The target is a circadian clock KaiB family protein from Chromatiaceae.

Target sequence: MERIHSESSVVQELVIQLYIAGDSEQNQAVCQRVSEFIEAALRAPYRLDIIDVLDQPDLADLAHVLVTPTLVVRTADSERRLVGDLSDAVRFQFVLSTVGMGEE

The binder is an antibody Fv, with H: marking its heavy chain and L: its light chain, each numbered sequentially as shown.

Starting binder, the first parent sequence: VH: EVQLVESGGGLVQPGGSLRLSCAASGFTLSEYNTHWVRQAPGKGLEWVASINTYGGGTSYADSVKGRFTISADTSKNTAYLQMNSLRAEDTAVYYCARSPGGGIYVGGQYFFDYWGQGTLVTVSS VL: DIQMTQSPSSLSASVGDRVTITCRASQSVRIFSLAWYQQKPGKAPKLLIYSTFLLDSGVPSRFSGSRSGTDFTLTISSLQPEDFATYYCQQSRRYETVTFGQGTKVELK

Predicted structure:
């Protein structure tokens, strides 16, 4: 059975969501660090959306986010999460490689 | 390549109606949010309306609420702006734009990463 | 509605200058929801910065965004010829009003 590596004219762009709680200097540093890790790990286009759960609790509920910080990485077919300590570049690389965009 | 192409602009008298179209290519409309933003001649940008075509949620600027309707036909990969009860102050270039965070997972903010070239609407007696 | 007031409304600068544009919110806002756009005459706006400080893909590193209180700042560290344009800030969140600043025109001195 052969695998199809590409499809029609659909643009595939990763949507990455970072859920944080509040406007602390620590959370601003988390956002900056996450952005740097993603930029280093990905060759393909992505969008990083930052969601403050104190401001938009309905989005956290919809995404089933119970703990912050939480990173959610989605494609059309899969979802992976990294919860808690977002300071480890090796864990970031692993999560991004398991979603498939870092593998190509 | 991602493209948005607006059409349907023209000259219309006050009180009239016009329907703008935004044809999307290079991406699936139902996976994104779609927006209309206008710019009066020599003026700044003014947001008009937004739609999440997967979830169906809409929002409107107060200046157009009750007069304008944003919609989409996913089978044609096209969004629309129906403009009724037009006024002179609606004269502007109308841009179609998209933002990530559509589809199954809704984003926390709108940011407009791709824009069309705009279509001019002139409302003049 | 939140109003976004940009300052200055226009400025003149030379190639190589450091340029700072400020966008002030009329009330406390979501610090991670601000975007900056560049617009050249006769063209559609182009996204530069989203989520307050994140550069859009392909935007040169001389552009940066920051915040202090209700003041959001776009900085161009060394102005280039292609940077003469009008700049807009924009605040939003899902299902709420989207608000643009009035714009800042950056002109060649």
């Amino acid at each position: 059975m052969e695998r199809i590596h590409s499809e029609s004219s659909v643009v595939q762009e990763l949507v990455i969501q970072l859920y944080i709680a509040g406007d602390s200097e620590q959370n601003q540093a988390v956002c900056q660090r996450v952005s740097e890790f993603i930029e280093a790990a990905l060759r393909a286009p992505y969008r990083l959306d930052i969601i403050d759960v104190l401001d938009q609790p309905d989005l956290a509920d919809l995404a089933h986010v119970l703990v912050t910080p939480t990173l959610v990485v989605r494609t059309a077919d899969s979802e992976r999460r990294l919860v808690g300590d977002l300071s480890d570049a090796v864990r970031f690389q692993f999560v991004l490689s398991t979603v498939g965009m870092g593998e190509e | 390549e991602v493209q948005l192409v607006e059409s349907g602009g023209g000259l219309v008298q006050p009180g009239g109606s016009l329907r703008l179209s935004c044809a999307a290519s290079g991406f699936t409309l139902s996976e994104y949010n779609t927006h209309w933003v206008r710019q009066a001649p020599g003026k700044g940008l003014e947001w008009v309306a937004s739609i999440n075509t997967y979830g169906g949620g809409t929002s409107y600027a107060d200046s157009v609420k009750g007069r304008f309707t944003i919609s989409a036909d996913t089978s044609k990969n096209t969004a629309y702006l129906q403009m009724n009860s037009l006024r002179a102050e609606d004269t502007a270039v109308y841009y179609c734009a998209r933002s990530p965070g559509g589809g199954i997972y809704v984003g926390g903010q709108y940011f407009f990463d791709y824009w069309g070239q705009g279509t001019l609407v002139t409302v003049s007696s | 509605d939140i109003q976004m007031t940009q300052s200055p409304s226009s400025l003149s600068a030379s190639v190589g200058d450091r340029v700072t544009i400020t966008c002030r919110a009329s009330q406390s806002v979501r610090i991670f929801s601000l975007a900056w756009y560049q617009q050249k005459p006769g063209k559609a706006p182009k996204l530069l910065i989203y989520s307050t400080f994140l550069l859009d893909s392909g935007v040169p590193s001389r552009f940066s965004g920051s915040r202090s209180g209700t003041d959001f700042t776009l900085t161009i560290s060394s102005l280039q010829p292609e940077d003469f344009a009008t700049y807009y800030c924009q605040q939003s969140r899902r299902y709420e009003t989207v608000t643009f600043g009035q714009g800042t025109k950056v002109e060649l001195k």

Every structure and every verdict on binding below is a prediction computed from a modelled interface; nothing here was measured.

## Trial 1: L:R93S with L:R94S

Both residues sit in CDR-L3. In the parent sequence, L:Arg93 forms a salt bridge with target Asp55, hydrogen-bonds to that residue's backbone and lies against target Gln56. L:Arg94 only grazes Gln56. Do L:R93S and L:R94S together impair binding of this binder to the target?

Result: Yes, binding is predicted to be badly impaired, and the parent sequence stays. The model finds no trustworthy arrangement for either serine, so new contacts cannot be read. A likely reason is lost charge: serine is neutral and cannot form a salt bridge with Asp55.

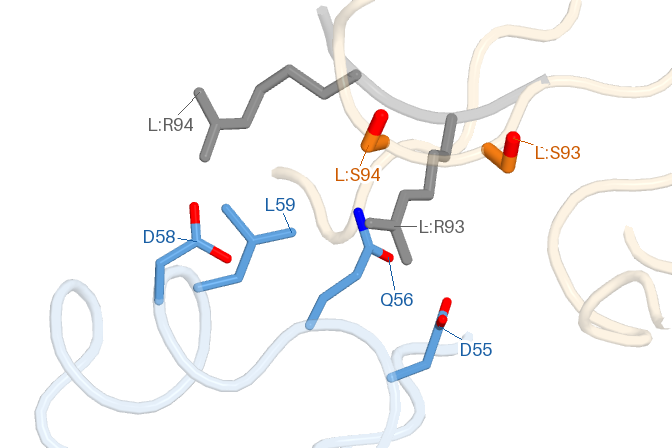
Close-up of L:R93S and L:R94S laid onto the earlier design's pose, with the old side chains gray, the new ones orange and target Asp55, Gln56, Asp58 and Leu59 blue. Here and below, any dashes link polar atoms that lie close in one sampled model; the discussion ignores those that don't recur across predictions.

## Trial 2: H:G108H, L:F32G and L:S51R

H:Gly108, in CDR-H3, makes backbone hydrogen bonds to target Asp49 and Gln56. L:Phe32, in CDR-L1, packs against target Ile20, Gln28, Cys31 and Ile50, while L:Ser51, in CDR-L2, rests on Ile50. What does this triple substitution do to the strength of the complex?

Result: It is predicted to weaken it greatly, so the parent sequence is unchanged. No reliable placement emerges for the new residues. Glycine has no side chain to replace the phenylalanine's greasy surface, which may contribute, but the trial cannot separate the three substitutions.

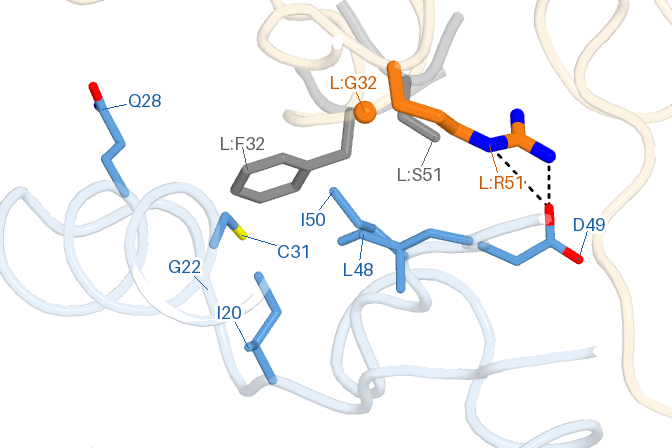
Close-up of L:F32G and L:S51R with target Ile20, Gly22, Gln28, Cys31, Leu48, Asp49 and Ile50.

## Trial 3: H:P100Y

H:Pro100, in CDR-H3, packs against target Arg47. True or false: H:P100Y would boost the binder's affinity for the target.

Result: True, predicted affinity goes up plainly, and H:Tyr100 is carried forward in the new parent sequence. The tyrosine covers target Val15 as well as Arg47. Its larger aromatic side chain probably offers more surface to both. Elsewhere, H:Tyr32 gains a hydrogen bond to target Glu13, though L:Ser51 no longer packs on Ile50.

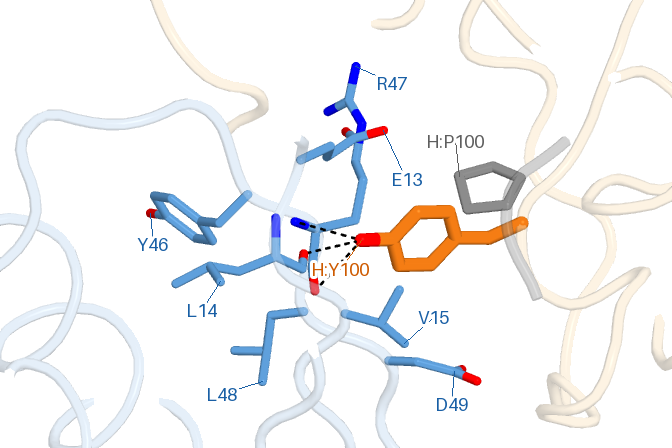
Close-up of H:P100Y with target Glu13, Leu14, Val15, Tyr46, Arg47, Leu48 and Asp49.

## Trial 4: H:Q109P, L:I31R and L:F32Y

H:Gln109, in CDR-H3, makes only slight contact with target Asp49, Ile50 and Gln56. In CDR-L1, L:Ile31 packs on target Asp23 and Gln28, and L:Phe32 packs on Ile20, Asp23, Cys31, Ile50 and Asp52. Does this triple variant enhance binding of the binder to the target?

Result: No, it is predicted to reduce binding severely, and the parent sequence stays. The modelled complex is too uncertain to show what the new residues touch. Proline restricts the backbone and may disturb the heavy-chain loop, but nothing here isolates that effect from the light-chain substitutions.

## Trial 5: L:R30N, L:I31N and L:D56Y

L:Arg30, in CDR-L1, forms salt bridges with target Asp52 and Asp55. Its neighbour L:Ile31 packs on Asp23 and Gln28. L:Asp56, in CDR-L2, pairs with target Arg47 through a salt bridge. How does the triple substitution alter the way the binder recognises the target?

Result: Recognition is predicted to worsen sharply; the parent sequence remains. L:Asn30 hydrogen-bonds to Asp55 and L:Asn31 to Asp23, but L:Tyr56 finds no steady partner. The likely cost is charge: salt bridges at both ends of the light-chain contact are gone, and neutral side chains cannot restore them.

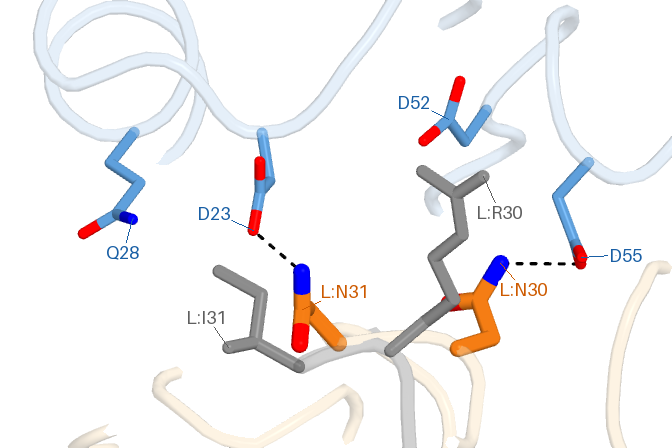
Close-up of L:R30N and L:I31N with target Asp23, Gln28, Asp52 and Asp55.

## Trial 6: H:Y100E, L:F32H and L:F53T

H:Tyr100 packs on target Val15 and Arg47. L:Phe32 covers Ile20, Asp23, Cys31, Ile50 and Asp52, and L:Phe53, in CDR-L2, packs on Gln28, Cys31 and Gln32. Evaluate how this triple substitution affects the binder compared with the parent sequence.

Result: It probably underperforms the parent sequence by a wide margin, so nothing is carried forward. The model gives no dependable contacts for the replacements. All of them are more polar than the aromatic residues they replace, which plausibly suits the nonpolar parts of this surface less well.

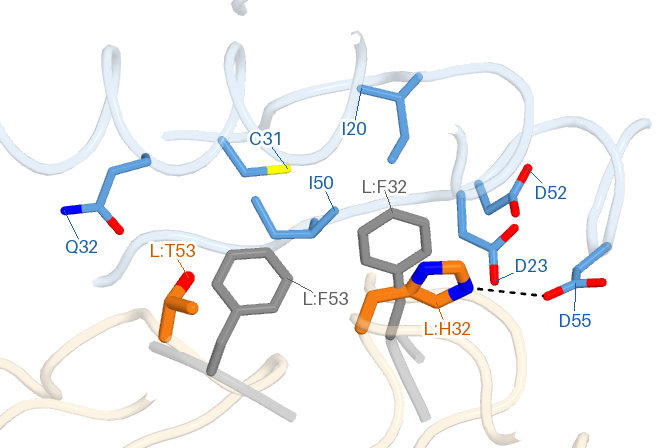
Close-up of L:F32H and L:F53T with target Ile20, Asp23, Cys31, Gln32, Ile50, Asp52 and Asp55.

## Trial 7: L:L54V

L:Leu54, in CDR-L2, packs on target Gln32 and Ile50. Does L:V54 in its place impair binding of this binder to the target?

Result: Yes, binding is predicted to be plainly impaired, and the parent sequence keeps its leucine. L:Val54 packs on target Leu48 instead. Valine is shorter, so it probably fills this nonpolar spot less fully. The hydrogen bond from H:Tyr32 to Glu13 also disappears, as does the packing of L:Phe32 on Asp23 and Asp52.

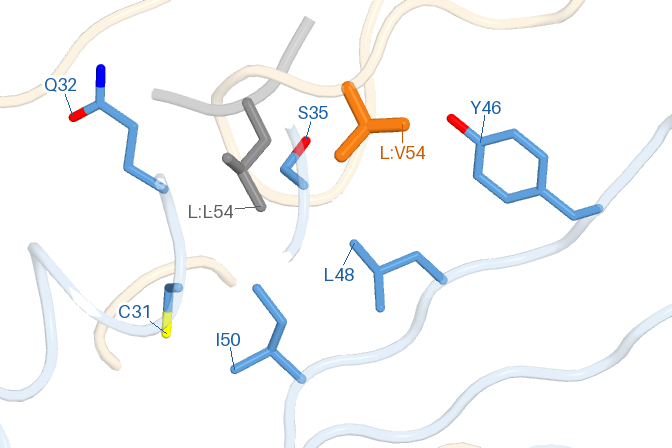
Close-up of L:L54V with target Cys31, Gln32, Ser35, Tyr46, Leu48 and Ile50.

## Trial 8: H:V106G, H:G107S and L:R94S

In CDR-H3, H:Val106 makes a backbone hydrogen bond to target Gln17 and packs on Leu59; H:Gly107 has only marginal contact nearby. L:Arg94, in CDR-L3, forms a salt bridge with target Asp58 and packs on Leu59. What does this triple substitution do to the strength of the complex?

Result: It is predicted to strengthen it plainly, and all three substitutions enter the parent sequence. The binding pose shifts. H:Ser107 hydrogen-bonds to Asp49 through its side chain and to Asp49 and Gln56 through its backbone, while L:Ser94 hydrogen-bonds to Gln56. These polar contacts may outweigh the lost salt bridge, though the contributions cannot be separated.

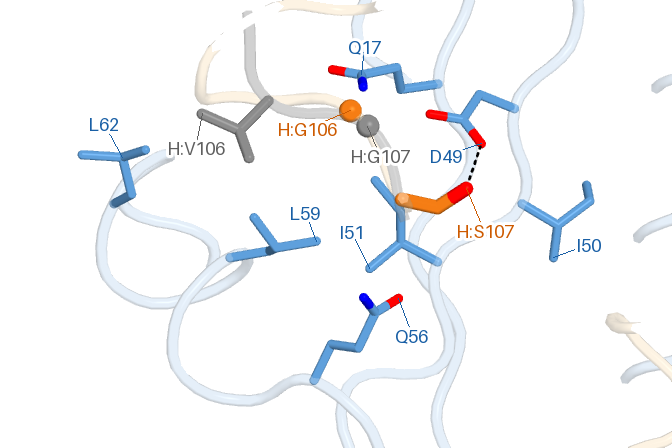
Close-up of H:G107S and H:V106G with target Gln17, Asp49, Ile50, Ile51, Gln56, Leu59 and Leu62.

## Trial 9: L:R30K with L:F32Y

In the parent sequence, L:Arg30 has a salt bridge with target Asp55, and L:Phe32 packs on Ile20, Asp23, Ile50 and Asp52. True or false: L:R30K with L:F32Y would boost the binder's affinity for the target.

Result: True, predicted affinity goes up plainly, and both substitutions are carried forward. The pose shifts again. L:Lys30 now packs on Asp23, and L:Tyr32 keeps its packing on Ile50 and Asp52 while adding a hydrogen bond to Asp52. The tyrosine's hydroxyl, absent from phenylalanine, plausibly helps beside this acid, but the pair was tested together.

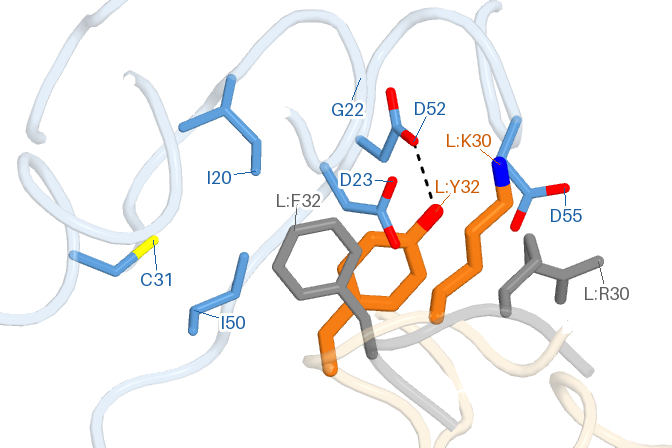
Close-up of L:F32Y and L:R30K with target Ile20, Gly22, Asp23, Cys31, Ile50, Asp52 and Asp55.

## Trial 10: H:R98D

H:Arg98, in CDR-H3, has no steady contact with the target in the current parent sequence. Does the H:R98D variant enhance binding of the binder to the target?

Result: No, binding is predicted to be essentially unaltered, and the parent sequence keeps its arginine. H:Asp98 finds no steady contact either. With neither side chain engaged, even a reversal of charge would be expected to matter little in this pose.

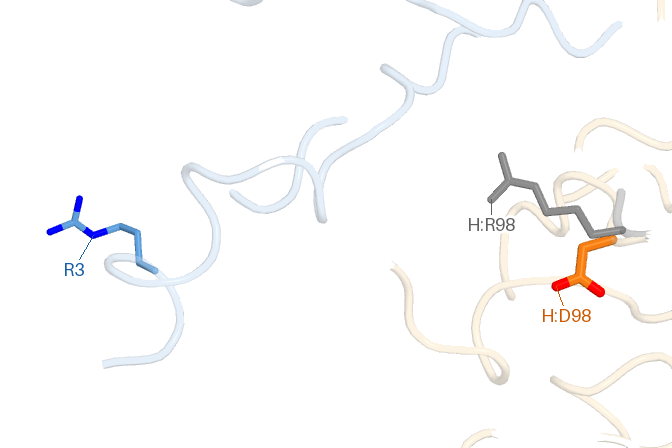
Close-up of H:R98D with target Arg3.

## Trial 11: H:Y105F, H:S107G and L:D56Y

H:Tyr105, in CDR-H3, makes a backbone hydrogen bond to target Gln17 and packs on Leu62, Ala63 and Arg74. H:Ser107 hydrogen-bonds to Asp49 and Gln56. L:Asp56 has a salt bridge with Arg47 but also sits near the like-charged Glu13. How does this triple substitution alter the way the binder recognises the target?

Result: Recognition is predicted to worsen plainly; the parent sequence stays. All the new residues make only passing contact. The loss of polar and charged partners is a reasonable explanation, since glycine lacks serine's hydroxyl and tyrosine lacks aspartate's charge. No single substitution can be blamed.

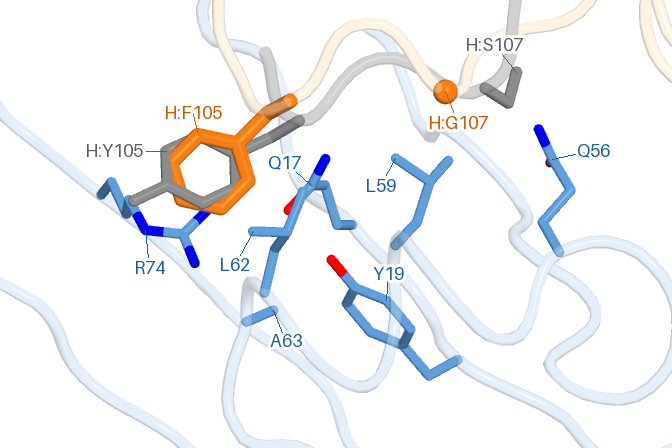
Close-up of H:Y105F and H:S107G with target Gln17, Tyr19, Gln56, Leu59, Leu62, Ala63 and Arg74.

## Trial 12: H:Y100D with L:Y32Q

H:Tyr100 packs on target Val15. L:Tyr32 packs on Ile50 and Asp52 and hydrogen-bonds to Asp52. Evaluate how this double substitution affects the binder compared with the parent sequence.

Result: It probably underperforms the parent sequence, plainly though not drastically, and is not carried forward. H:Asp100 gains a salt bridge with Arg47 but lies close to target Asp49, where like charges should repel. L:Gln32 still packs on Ile50 and hydrogen-bonds to Asp55. The pose shifts, and H:Tyr105 loses its contacts with Gln17, Leu62 and Ala63.

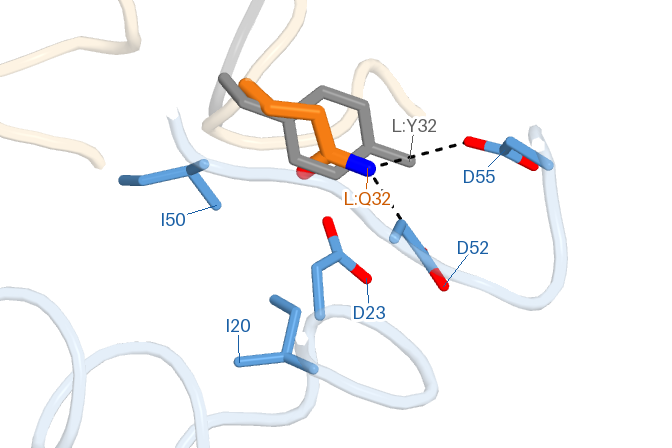
Close-up of L:Y32Q with target Ile20, Asp23, Ile50, Asp52 and Asp55.

## Trial 13: L:Y32G

The parent sequence still has L:Tyr32, with its packing on target Ile50 and Asp52 and its hydrogen bond to Asp52. Does L:Y32G impair binding of this binder to the target?

Result: No; predicted binding is left roughly intact, and the parent sequence retains the tyrosine. L:Gly32 merely brushes Ile50. The pose shifts, and H:Gln109 gains hydrogen bonds to Asp49 and to the backbone of Ile50, which may compensate for the missing side chain.

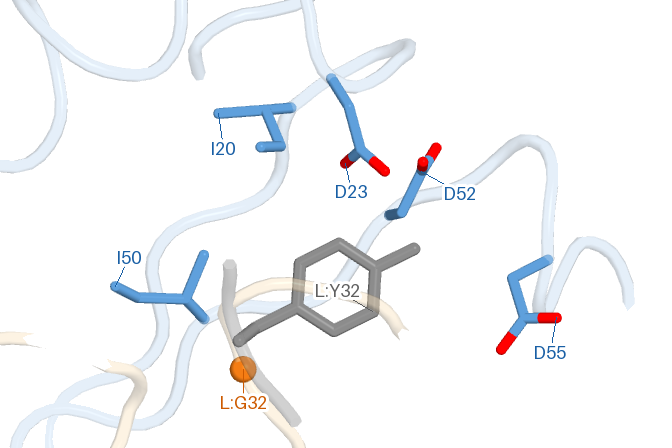
Close-up of L:Y32G with target Ile20, Asp23, Ile50, Asp52 and Asp55.

## Trial 14: L:K30S, L:F53G and L:L54E

L:Lys30 packs on target Asp23. In CDR-L2, L:Phe53 packs on Gln28, Cys31 and Gln32, and L:Leu54 on Leu48. What does this triple substitution do to the strength of the complex?

Result: It is predicted to weaken it greatly, leaving the parent sequence in place. The binder adopts a different pose. L:Ser30 packs on Asp52 and makes a backbone hydrogen bond to Asp55, but L:Gly53 and L:Glu54 hold no steady contact. Losing two nonpolar side chains from CDR-L2 probably contributes.

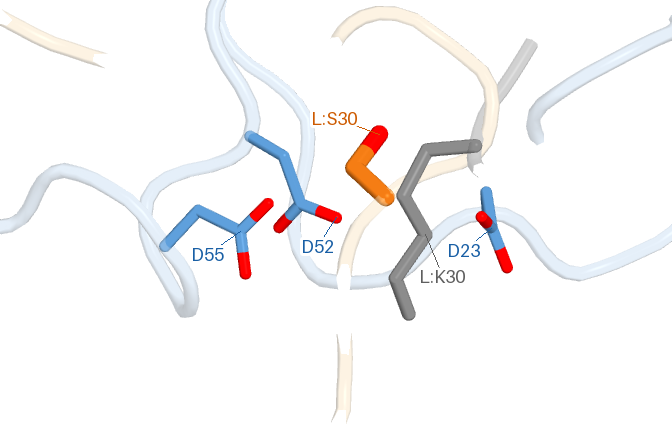
Close-up of L:K30S with target Asp23, Asp52 and Asp55.

## Trial 15: H:D113F, L:K30R and L:S57P

H:Asp113, in CDR-H3, has a salt bridge with target Arg47 but lies near the like-charged Glu13. L:Lys30 packs on Asp23, and L:Ser57, in CDR-L2, lightly touches Pro45. True or false: this triple substitution would boost the binder's affinity for the target.

Result: True, predicted affinity goes up plainly, and all three substitutions join the parent sequence. H:Phe113 packs on Arg47, L:Pro57 packs on Pro45 and Arg47, and L:Arg30 has salt bridges with Asp52 and Asp55. Removing an acid from beside Glu13 may also help, but the shares remain unknown.

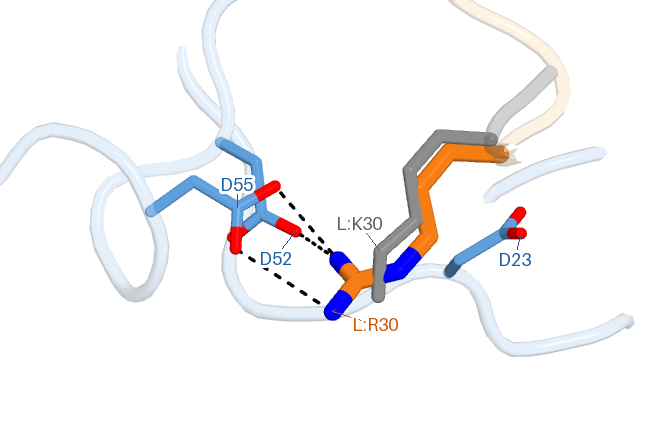
Close-up of L:K30R with target Asp23, Asp52 and Asp55.

## Trial 16: L:L54Y with L:D56E

L:Leu54 packs on target Leu48, and L:Asp56 has a salt bridge with Arg47. Does this double variant enhance binding of the binder to the target?

Result: No, it is predicted to reduce binding severely, and the parent sequence stays. Yet L:Tyr54 packs on Ser35, Leu48 and Ile50, and L:Glu56 keeps the salt bridge. Some neighbouring contacts vanish, including L:Phe53 on Cys31. Larger side chains may crowd this area, but the contacts do not fully explain so large a drop.

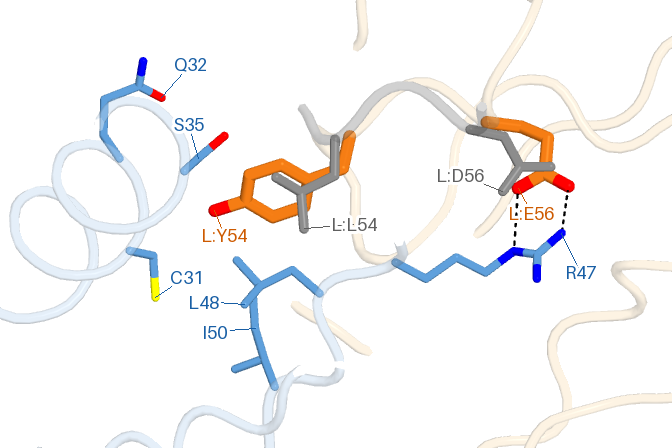
Close-up of L:L54Y and L:D56E with target Cys31, Gln32, Ser35, Arg47, Leu48 and Ile50.

## Trial 17: H:F113A with L:Y50F

H:Phe113 packs on target Arg47. L:Tyr50, a framework residue, also packs there and hydrogen-bonds to the backbone of Leu48. How does this double substitution alter the way the binder recognises the target?

Result: Recognition is predicted to worsen plainly, so the parent sequence is kept. H:Ala113 hardly reaches Arg47, and L:Phe50 packs on Leu48 without the hydrogen bond. Alanine's small size and phenylalanine's missing hydroxyl fit these losses, though their separate effects are unknown.

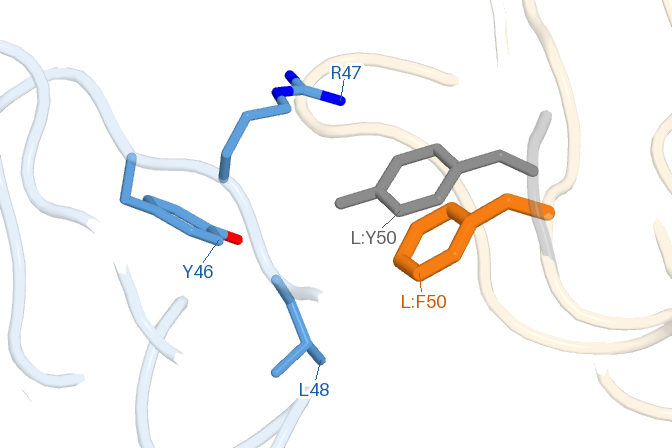
Close-up of L:Y50F with target Tyr46, Arg47 and Leu48.

## Trial 18: H:Y54F, H:G103R and L:Y32Q

H:Tyr54, in CDR-H2, packs on target Leu62. H:Gly103, in CDR-H3, lightly touches Leu59 and Leu62. L:Tyr32 packs on Ile20, Ile50 and Asp52 and hydrogen-bonds to Asp52 and Asp55. Evaluate how this triple substitution affects the binder compared with the parent sequence.

Result: It probably underperforms the parent sequence plainly, and none of it is adopted. H:Phe54 and H:Arg103 make only fleeting contact, while L:Gln32 retains packing on Ile50 alone. H:Ile104 also loses its packing on Leu62 and Ala63. A bulky, charged arginine in place of glycine may disturb that nonpolar patch.

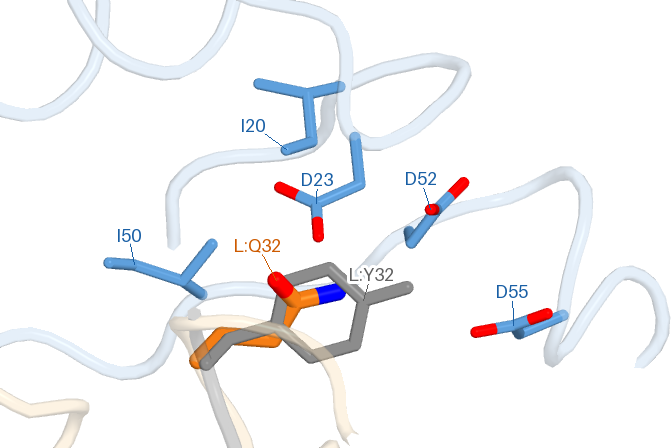
Close-up of L:Y32Q with target Ile20, Asp23, Ile50, Asp52 and Asp55.

## What this target wants from a binder

The overall best is the parent sequence established in trial 15, predicted to bind far better than the starting binder.

Final binder sequence: VH: EVQLVESGGGLVQPGGSLRLSCAASGFTLSEYNTHWVRQAPGKGLEWVASINTYGGGTSYADSVKGRFTISADTSKNTAYLQMNSLRAEDTAVYYCARSYGGGIYGSGQYFFFYWGQGTLVTVSS VL: DIQMTQSPSSLSASVGDRVTITCRASQSVRIYSLAWYQQKPGKAPKLLIYSTFLLDPGVPSRFSGSRSGTDFTLTISSLQPEDFATYYCQQSRSYETVTFGQGTKVELK

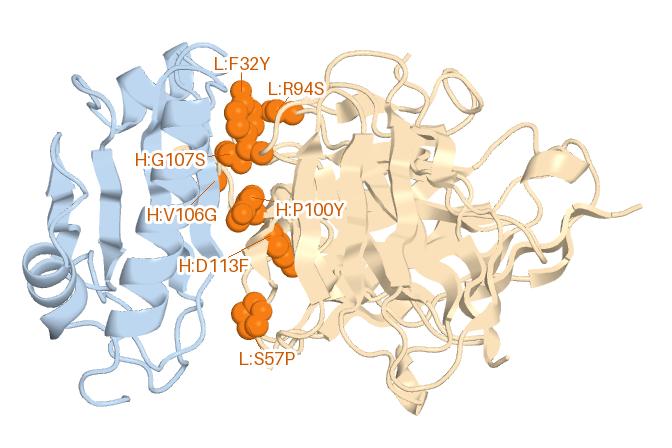
The whole final complex, with the target pale blue, the binder pale orange and the side chains that differ from the start shown as orange spheres.

Which positions carry the interface? In the light chain, the predictions favor a positive residue at L:30, facing target Asp23, Asp52 and Asp55: lysine and arginine both appear in improved variants, asparagine and serine only in weakened ones. L:Arg93 also looks worth keeping, since L:R94S later appears in an improved variant without it, although L:Arg93 makes no steady contact in the final model.

CDR-L2 favors nonpolar side chains at L:53 and L:54, near Cys31 and Leu48. Leucine beats valine at L:54 in a direct test; the tyrosine and glutamate results there come from combinations. L:Asp56 offers Arg47 a salt bridge, and L:Tyr50 adds packing and a hydrogen bond, but their individual value is unproven.

In the heavy chain, H:Tyr100 has the clearest support, having improved the prediction alone. H:Ser107 suits the polar area around Asp49, and H:Phe113 suits Arg47, though both arrived in combinations. H:Ile104 supplies nonpolar contact with Leu62 and Ala63.

What is best avoided? The predictions count against acids at H:100 and polar replacements at L:53, always with the caution that other substitutions were present. L:32 is less strict: tyrosine belongs to the best design, yet glycine alone cost little in an earlier parent sequence. A contact seen in one pose is therefore a guide to what may matter, not proof that it does.